# Side-chain substitutions in a minibinder against a bacterial capsular biosynthesis protein

The target is a bacterial capsular biosynthesis protein, or possibly one domain of it: MPQDKELYLPIHVGCEGKKDLGFQGDNTGDNISVLNPYYCELTGLYWAWKNLECDYLGLVHYRRYFTKKAGSYNDSINIDAVILDKDDIEKMLEVSNVIVPKKRKYYIETLYSHYAHTLDGSHLDLARKMIEEKNPEYLASFDKVMKQRSGYMFNMFIMKKELADDYFTWLFPILGSMYECMDLSDSTPFEARLFGRVSELLFNVWLVKNNLTPTEAHFMYMEKVNLLKKGLSFLQAKFLGKKYGKSF

The starting binder has 71 residues: MKLKIDPGGGVFEDDDGNELKTLEELQNYFRDKRDLDLSEDQAKLFFNYAKEAADDYISSSFFVYILILKQ

In silico complex, binder last:
Amino acid sequence: MPQDKELYLPIHVGCEGKKDLGFQGDNTGDNISVLNPYYCELTGLYWAWKNLECDYLGLVHYRRYFTKKAGSYNDSINIDAVILDKDDIEKMLEVSNVIVPKKRKYYIETLYSHYAHTLDGSHLDLARKMIEEKNPEYLASFDKVMKQRSGYMFNMFIMKKELADDYFTWLFPILGSMYECMDLSDSTPFEARLFGRVSELLFNVWLVKNNLTPTEAHFMYMEKVNLLKKGLSFLQAKFLGKKYGKSF
Amino acid sequence: MKLKIDPGGGVFEDDDGNELKTLEELQNYFRDKRDLDLSEDQAKLFFNYAKEAADDYISSSFFVYILILKQ
Repeated sequence: MPQDKELYLPIHVGCEGKKDLGFQGDNTGDNISVLNPYYCELTGLYWAWKNLECDYLGLVHYRRYFTKKAGSYNDSINIDAVILDKDDIEKMLEVSNVIVPKKRKYYIETLYSHYAHTLDGSHLDLARKMIEEKNPEYLASFDKVMKQRSGYMFNMFIMKKELADDYFTWLFPILGSMYECMDLSDSTPFEARLFGRVSELLFNVWLVKNNLTPTEAHFMYMEKVNLLKKGLSFLQAKFLGKKYGKSF
Repeated sequence: MKLKIDPGGGVFEDDDGNELKTLEELQNYFRDKRDLDLSEDQAKLFFNYAKEAADDYISSSFFVYILILKQ
């Protein structure tokens, strides 16, 4: 775990109704913690957006961090020496409004076709319909992003709180309208997570629409942490189980 | 093709539910079903995607870091 707890705030997402793990939960104040089975990490972002005072807001994953330099994880890496510190972030945000991961390239597939072939393209068709109804000025940007062969993924970013406010004010009503239109009663737990997946693409739509040119940061996947062992055992007992086939 | 996630990680399955566990199996799927010849590097991108999706599933259901700065 990062040592700078003031910069890297550990959050138990989807914590409402779950065992207390001794971390800040996303279930206090104005929150949507109960929607975590659908919204994924967005419940943590929503909580931070509504309840934290800050000038910049971001998210990184449990084992995926922005790093100062390109490289691959090995057991000799000191996490605190390689991950971005406050000075790094401030310098990057002097020249750009948004920090994002290096683009993920899909080469042979568009973002739409990759989603459709690995997930369900009807999710994106519904998102387009909701955008047409609520924010038709985003349609050109949506269609452009769907034809791209690369994008900024993982719902990982760091940006000014004002930009985050603009993004979430647009994003959550779109996802909410999709949620209300869909019959999820027969969805597997994995299929129900589609809203978190759609949001990865909608982030790119928001960047294009608002003419934002982000700064790409290196990132690394960090493999070994004691928390992973505890978390995985907990998830196996509660949610994932040992072997379940999941349609995307 | 679809992505399957379990405690051991993520893996793509072909249309019949067979796991695509090797670069060759993935390359054969794209050649035979999509008429596309993937390089080894392109096929590795799919394995990296499956690994990252499995990790994101655990993270998004359990634990993230919210980054905050105050000036």

In the starting model, the binder's C-terminal strand pairs with the target backbone around Leu7 to Ile11 and Asp55 to Val60. The binder's second helix meets a charged, aromatic surface that includes target Arg64, Arg104, Tyr107 and His114. All structures and outcomes here come from prediction, and none has been measured.

## Leu3→Glu

What does Leu3→Glu do in the binder's N-terminal loop?

The mutant ranks far better than the start and becomes the working design. Leu3 only grazes target Thr118 and Phe190, and Glu3 only grazes target Tyr107, but the pose shifts. Binder Ile5, Phe12 and Leu38 leave their old partners, while binder Val11 meets target Lys224 and forms backbone hydrogen bonds with Val225 and Leu227. That pairing probably matters more than any contact of the glutamate itself.

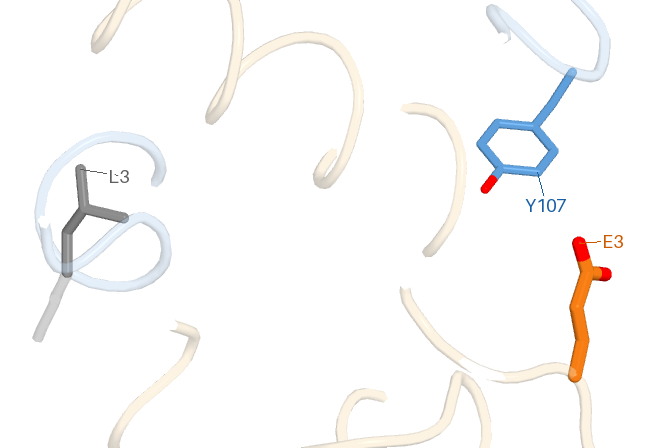
Leu3→Glu near target Tyr107, with the old binder overlaid on the new pose, the old side chain gray, the new one orange and the target residue blue. Dashes in these pictures mark polar contacts in a single prediction; the text counts only contacts that most of the models share.

## Phe46→Leu

How does Phe46→Leu fare in the second helix?

Predicted affinity decreases, so Phe46 stays. Its ring lies against target Leu228, Gly231, Leu232 and Leu235, of which leucine keeps only Leu235. Although binder Phe30 picks up target Leu228, the smaller side chain seems to cover this hydrophobic patch too poorly.

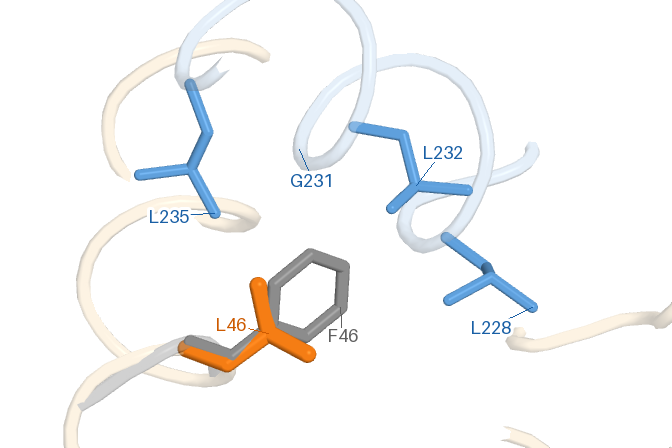
Phe46→Leu beside target Leu228, Gly231, Leu232 and Leu235.

## Ile58→His

What follows from Ile58→His, late in the same helix?

It scores below the working design and is dropped. Histidine keeps target Tyr221 but trades His61 and Arg64 for Arg63, and binder Tyr49 loses target Leu235. A branched, nonpolar side chain may fit here more snugly than a polar ring.

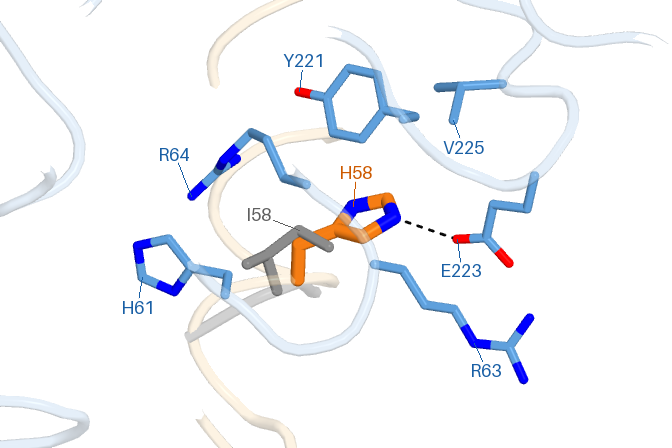
Ile58→His among target His61, Arg63, Arg64 and Tyr221.

## Lys70→Asp

Does reversing a charge in the binder's tail with Lys70→Asp matter?

The ranking hardly moves, and Lys70 remains. Lysine only brushes the target, whereas aspartate sits near the like charge of target Asp55. Elsewhere, binder Tyr57 gains a hydrogen bond to target Arg63. Any repulsion appears to be mild or offset.

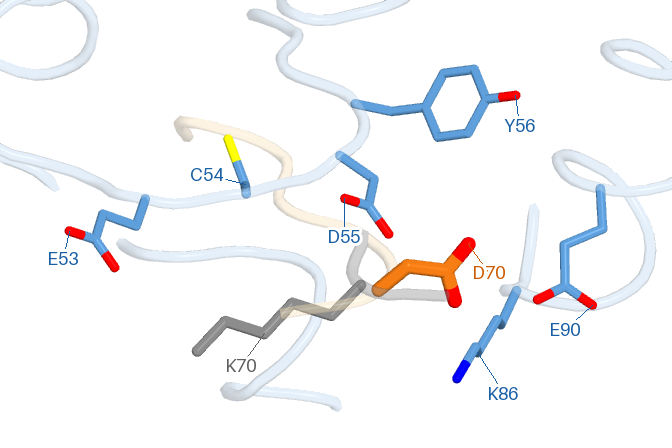
Lys70→Asp near target Glu53, Cys54, Asp55 and Lys86.

## Leu67→Ile

How does the binder's strand respond to Leu67→Ile?

Predicted affinity is about the same, so leucine is retained. Isoleucine loses target Leu59 but preserves the backbone hydrogen bond to Gly58 and contact with Tyr8, Val60 and Ile158. Moving the branch point seems to matter little while the strand stays paired.

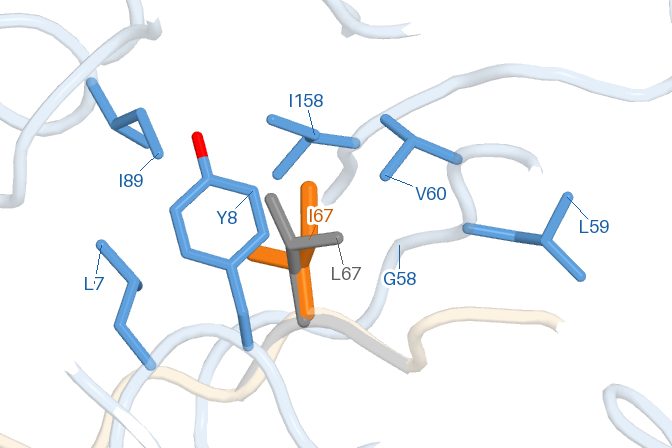
Leu67→Ile with target Tyr8, Gly58, Leu59, Val60 and Ile158.

## Phe62→Pro

What comes of Phe62→Pro, in the loop between helix and strand?

This mutant is predicted to bind more tightly and is carried forward. Both residues make a backbone hydrogen bond with target Val13. The gains lie elsewhere: binder Ala53 and Tyr57 reach target Phe248, and binder Ile68 reaches target Leu9. Proline restricts the backbone, which may help position the segments on either side.

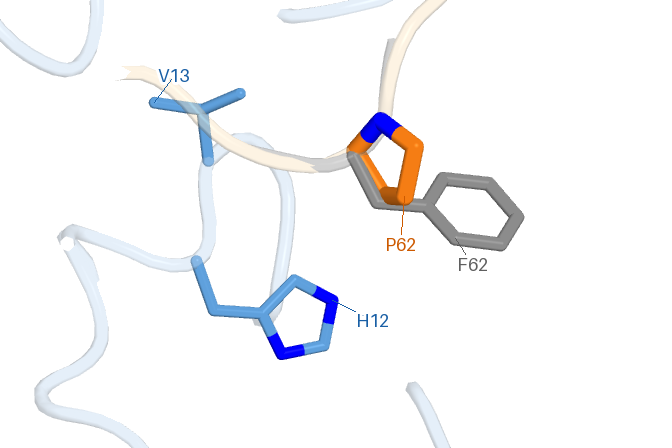
Phe62→Pro next to target His12 and Val13.

## Gly8→Lys

What happens when Gly8→Lys adds a side chain to the N-terminal loop?

The design ranks worse, and glycine stays. Gly8 lightly touches target Phe219 and Tyr221; lysine rests against Phe219, while binder Tyr49 loses target Thr118. These contacts offer no clear explanation, though the loop may need glycine's backbone freedom.

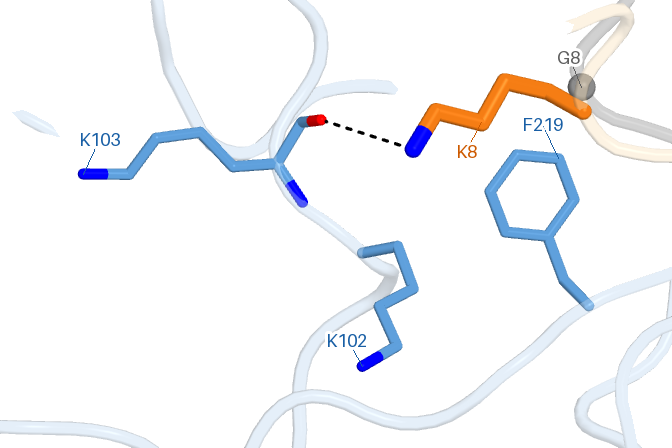
Gly8→Lys near target Lys102, Lys103 and Phe219.

## Phe63→Ser

How does Phe63→Ser play out at the start of the strand?

Predicted affinity stays about even, and the working design keeps Phe63. The ring contacts target His12, Leu21, Phe23 and Tyr62, while serine reaches only Phe23. Binder Ala53 and Tyr57 also lose target Phe248. Binder Lys51 moves clear of the like charge of target Arg104, which may compensate, but the contacts do not fully explain this tolerance.

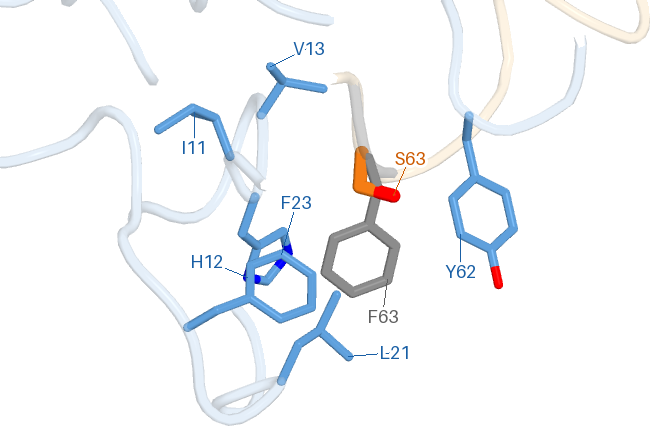
Phe63→Ser among target His12, Leu21, Phe23 and Tyr62.

## Asn48→Val

Where does Asn48→Val, in the second helix, leave the design?

It is predicted to bind more weakly, so Asn48 is kept. The amide hydrogen-bonds to target Glu109 and the backbone of Tyr106. Valine touches target Tyr106, Tyr107 and His114 but cannot make those bonds, and binder Asp56 also loses its salt bridge to target Arg197. Nonpolar contact apparently does not repay the polar losses.

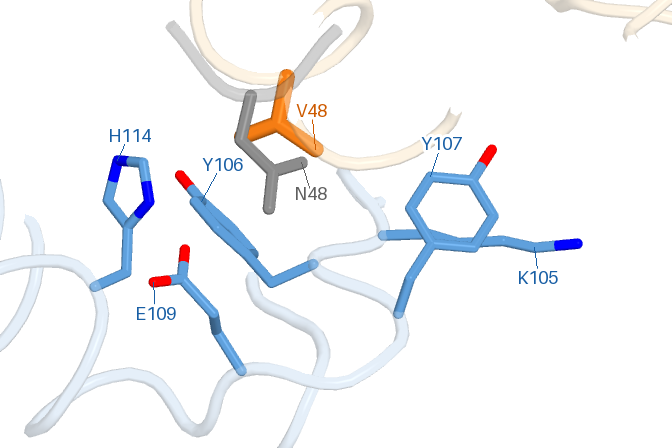
Asn48→Val with target Tyr106, Tyr107, Glu109 and His114.

## Ile66→Leu

Does Ile66→Leu change anything in the middle of the strand?

It scores about level with the working design and is not adopted. The backbone bond to target Leu9 persists, as do contacts with Ile11 and Ala48, while Trp47 and Leu57 replace Leu45 and Leu59 as neighbors. One set of hydrophobic partners seems as good as the other.

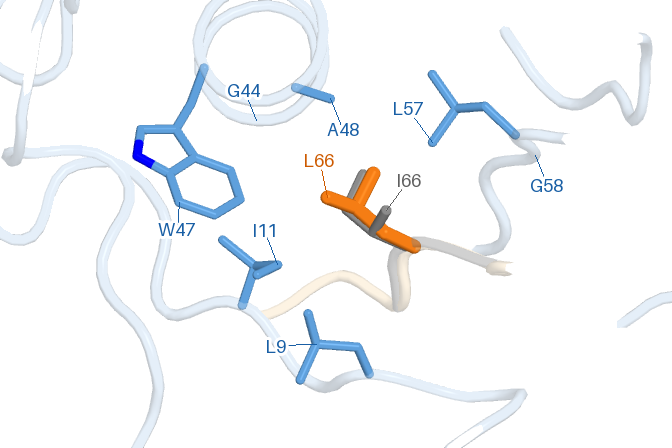
Ile66→Leu among target Leu9, Ile11, Trp47, Ala48 and Leu57.

## Tyr57→Ile

What is the effect of Tyr57→Ile in the second helix?

Predicted affinity decreases, and tyrosine remains. Tyr57 hydrogen-bonds to target Glu223 and lies against Lys230 and Phe248, whereas isoleucine retains only Lys230. The ring's reach and hydroxyl are probably missed, even though binder Asp55 gains a hydrogen bond to target Tyr221.

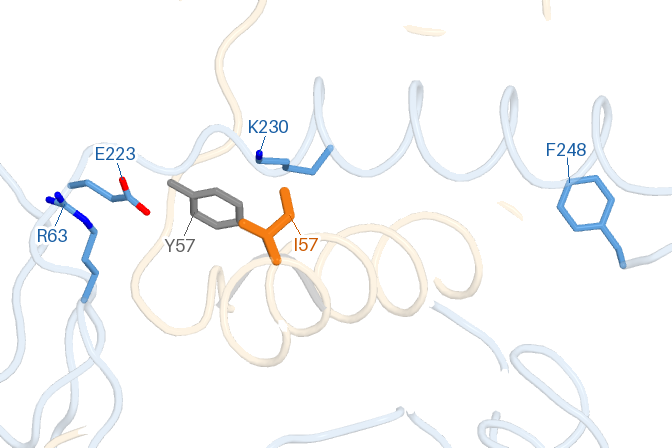
Tyr57→Ile beside target Arg63, Glu223, Lys230 and Phe248.

## Phe47→Ile

How does Phe47→Ile, earlier in that helix, compare?

It scores far above the working design and takes its place. Phe47 has no consistent target contact, and isoleucine merely skims target Tyr107. Binder Lys51 no longer sits close to the like charge of target Arg104, which could help, but binder Val11 and Tyr57 lose target Asn226 and Phe248, respectively. The contacts do not account for so large a gain.

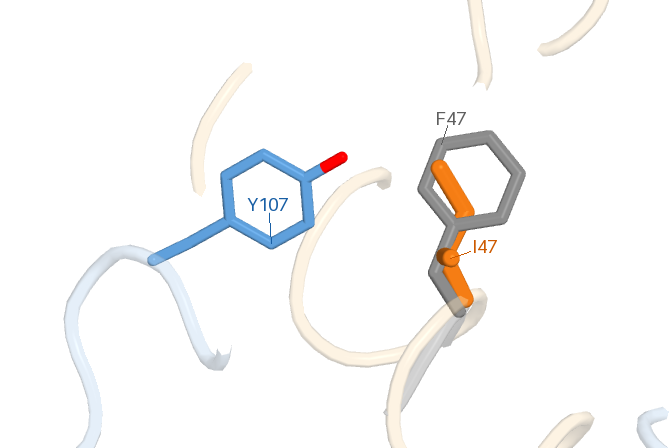
Phe47→Ile near target Tyr107.

## Arg34→Tyr

What does Arg34→Tyr bring to the first helix?

The rank is essentially unchanged, and arginine stays. Either side chain leans on target Leu232, with no contacts altered elsewhere. An aromatic ring and arginine's aliphatic stem may offer that leucine much the same surface.

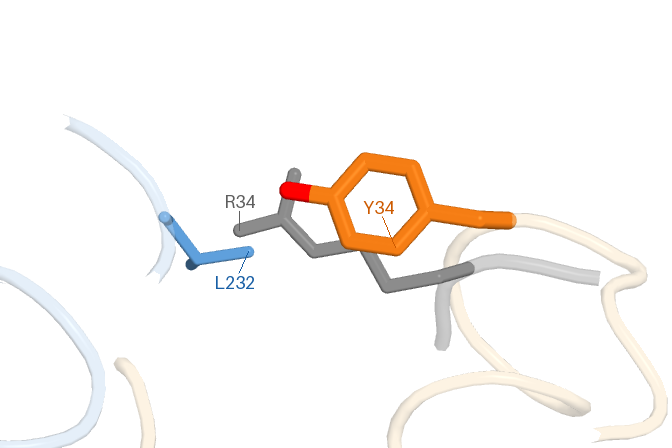
Arg34→Tyr against target Leu232.

## Leu67→Gln

What if Leu67→Gln puts a polar side chain in the strand?

Predicted binding holds roughly steady, and Leu67 is again retained. Like isoleucine, glutamine loses target Leu59 but keeps the other neighbors and the backbone bond to Gly58. Binder Ile68 loses its backbone bond to target Leu7 at no evident cost. Together, the mutants at position 67 suggest that side-chain identity is secondary there.

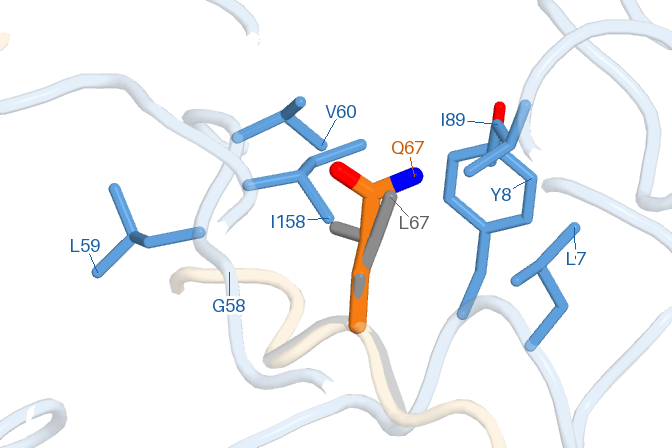
Leu67→Gln with target Leu7, Tyr8, Gly58, Leu59 and Val60.

## Ile66→Met

How does the longer, unbranched side chain of Ile66→Met perform?

The mutant ranks alongside the working design, which keeps Ile66. Methionine maintains the backbone bond to target Leu9 and contact with Ile11, Leu45 and Leu59, exchanging Ala48 for Gly44 and Leu57. As with leucine, the pocket appears to accept another hydrophobic shape.

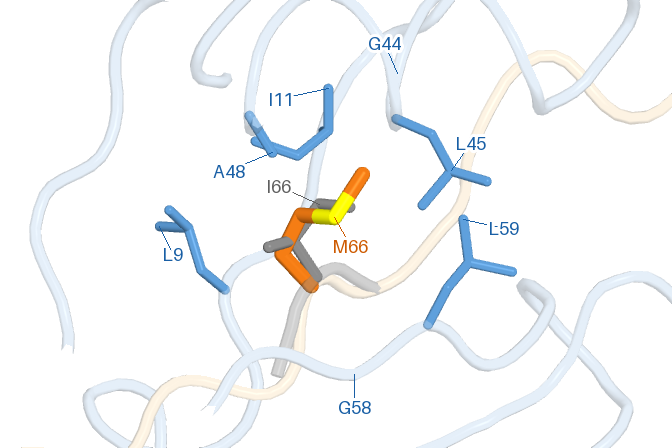
Ile66→Met among target Leu9, Ile11, Gly44, Leu45 and Leu59.

## Gln71→Glu

Does Gln71→Glu make a difference at the binder's C-terminus?

Predicted affinity is much as before, so glutamine stays. Glutamate gives up close contact with target Asp55 and Tyr56 but keeps the backbone hydrogen bond to Asp55. This terminal side chain probably contributes little.

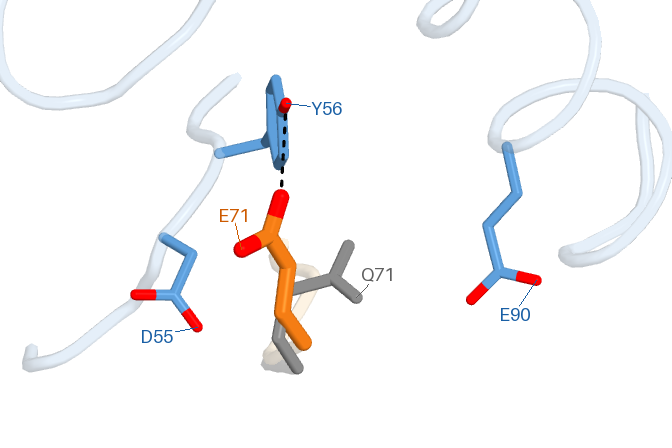
Gln71→Glu near target Asp55, Tyr56 and Glu90.

## The resulting design

The best design carries Leu3→Glu/Phe47→Ile/Phe62→Pro and ranks far better than the start, with a confidently predicted interface. Its sequence is: MKEKIDPGGGVFEDDDGNELKTLEELQNYFRDKRDLDLSEDQAKLFINYAKEAADDYISSSPFVYILILKQ

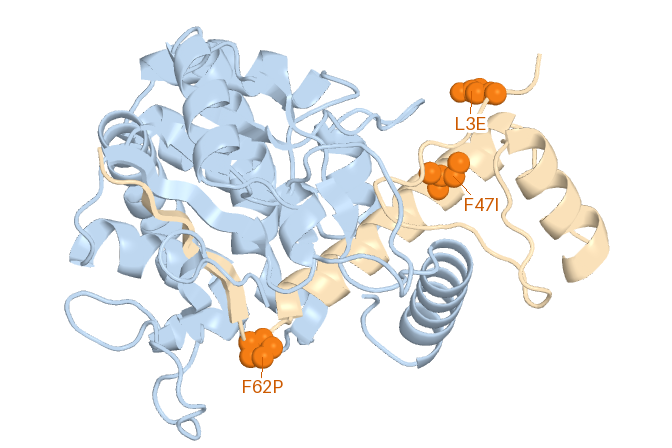
The whole final complex, with the target pale blue, the binder pale orange and the side chains of Leu3→Glu/Phe47→Ile/Phe62→Pro as orange spheres.

## What does this target want from a binder?

The predictions favor a second helix with a large aromatic ring at position 46, a hydrogen-bonding amide at 48, a tyrosine at 57 and a branched nonpolar side chain at 58. Binder Glu52, Asp55 and Asp56 form modelled salt bridges with target arginines, though no mutant tests them. Glutamate at 3, isoleucine at 47 and proline at 62 are also favored, probably for their effects on pose or fold.

The binder's strand pairs with the target backbone and is more forgiving, accepting several hydrophobic shapes at 66 and even a polar residue at 63 or 67. The substitutions to avoid, by these predictions, are those that shrink Phe46, strip the hydrogen-bonding groups from Asn48 or Tyr57, put a polar ring at 58 or replace Gly8 with a long, charged side chain.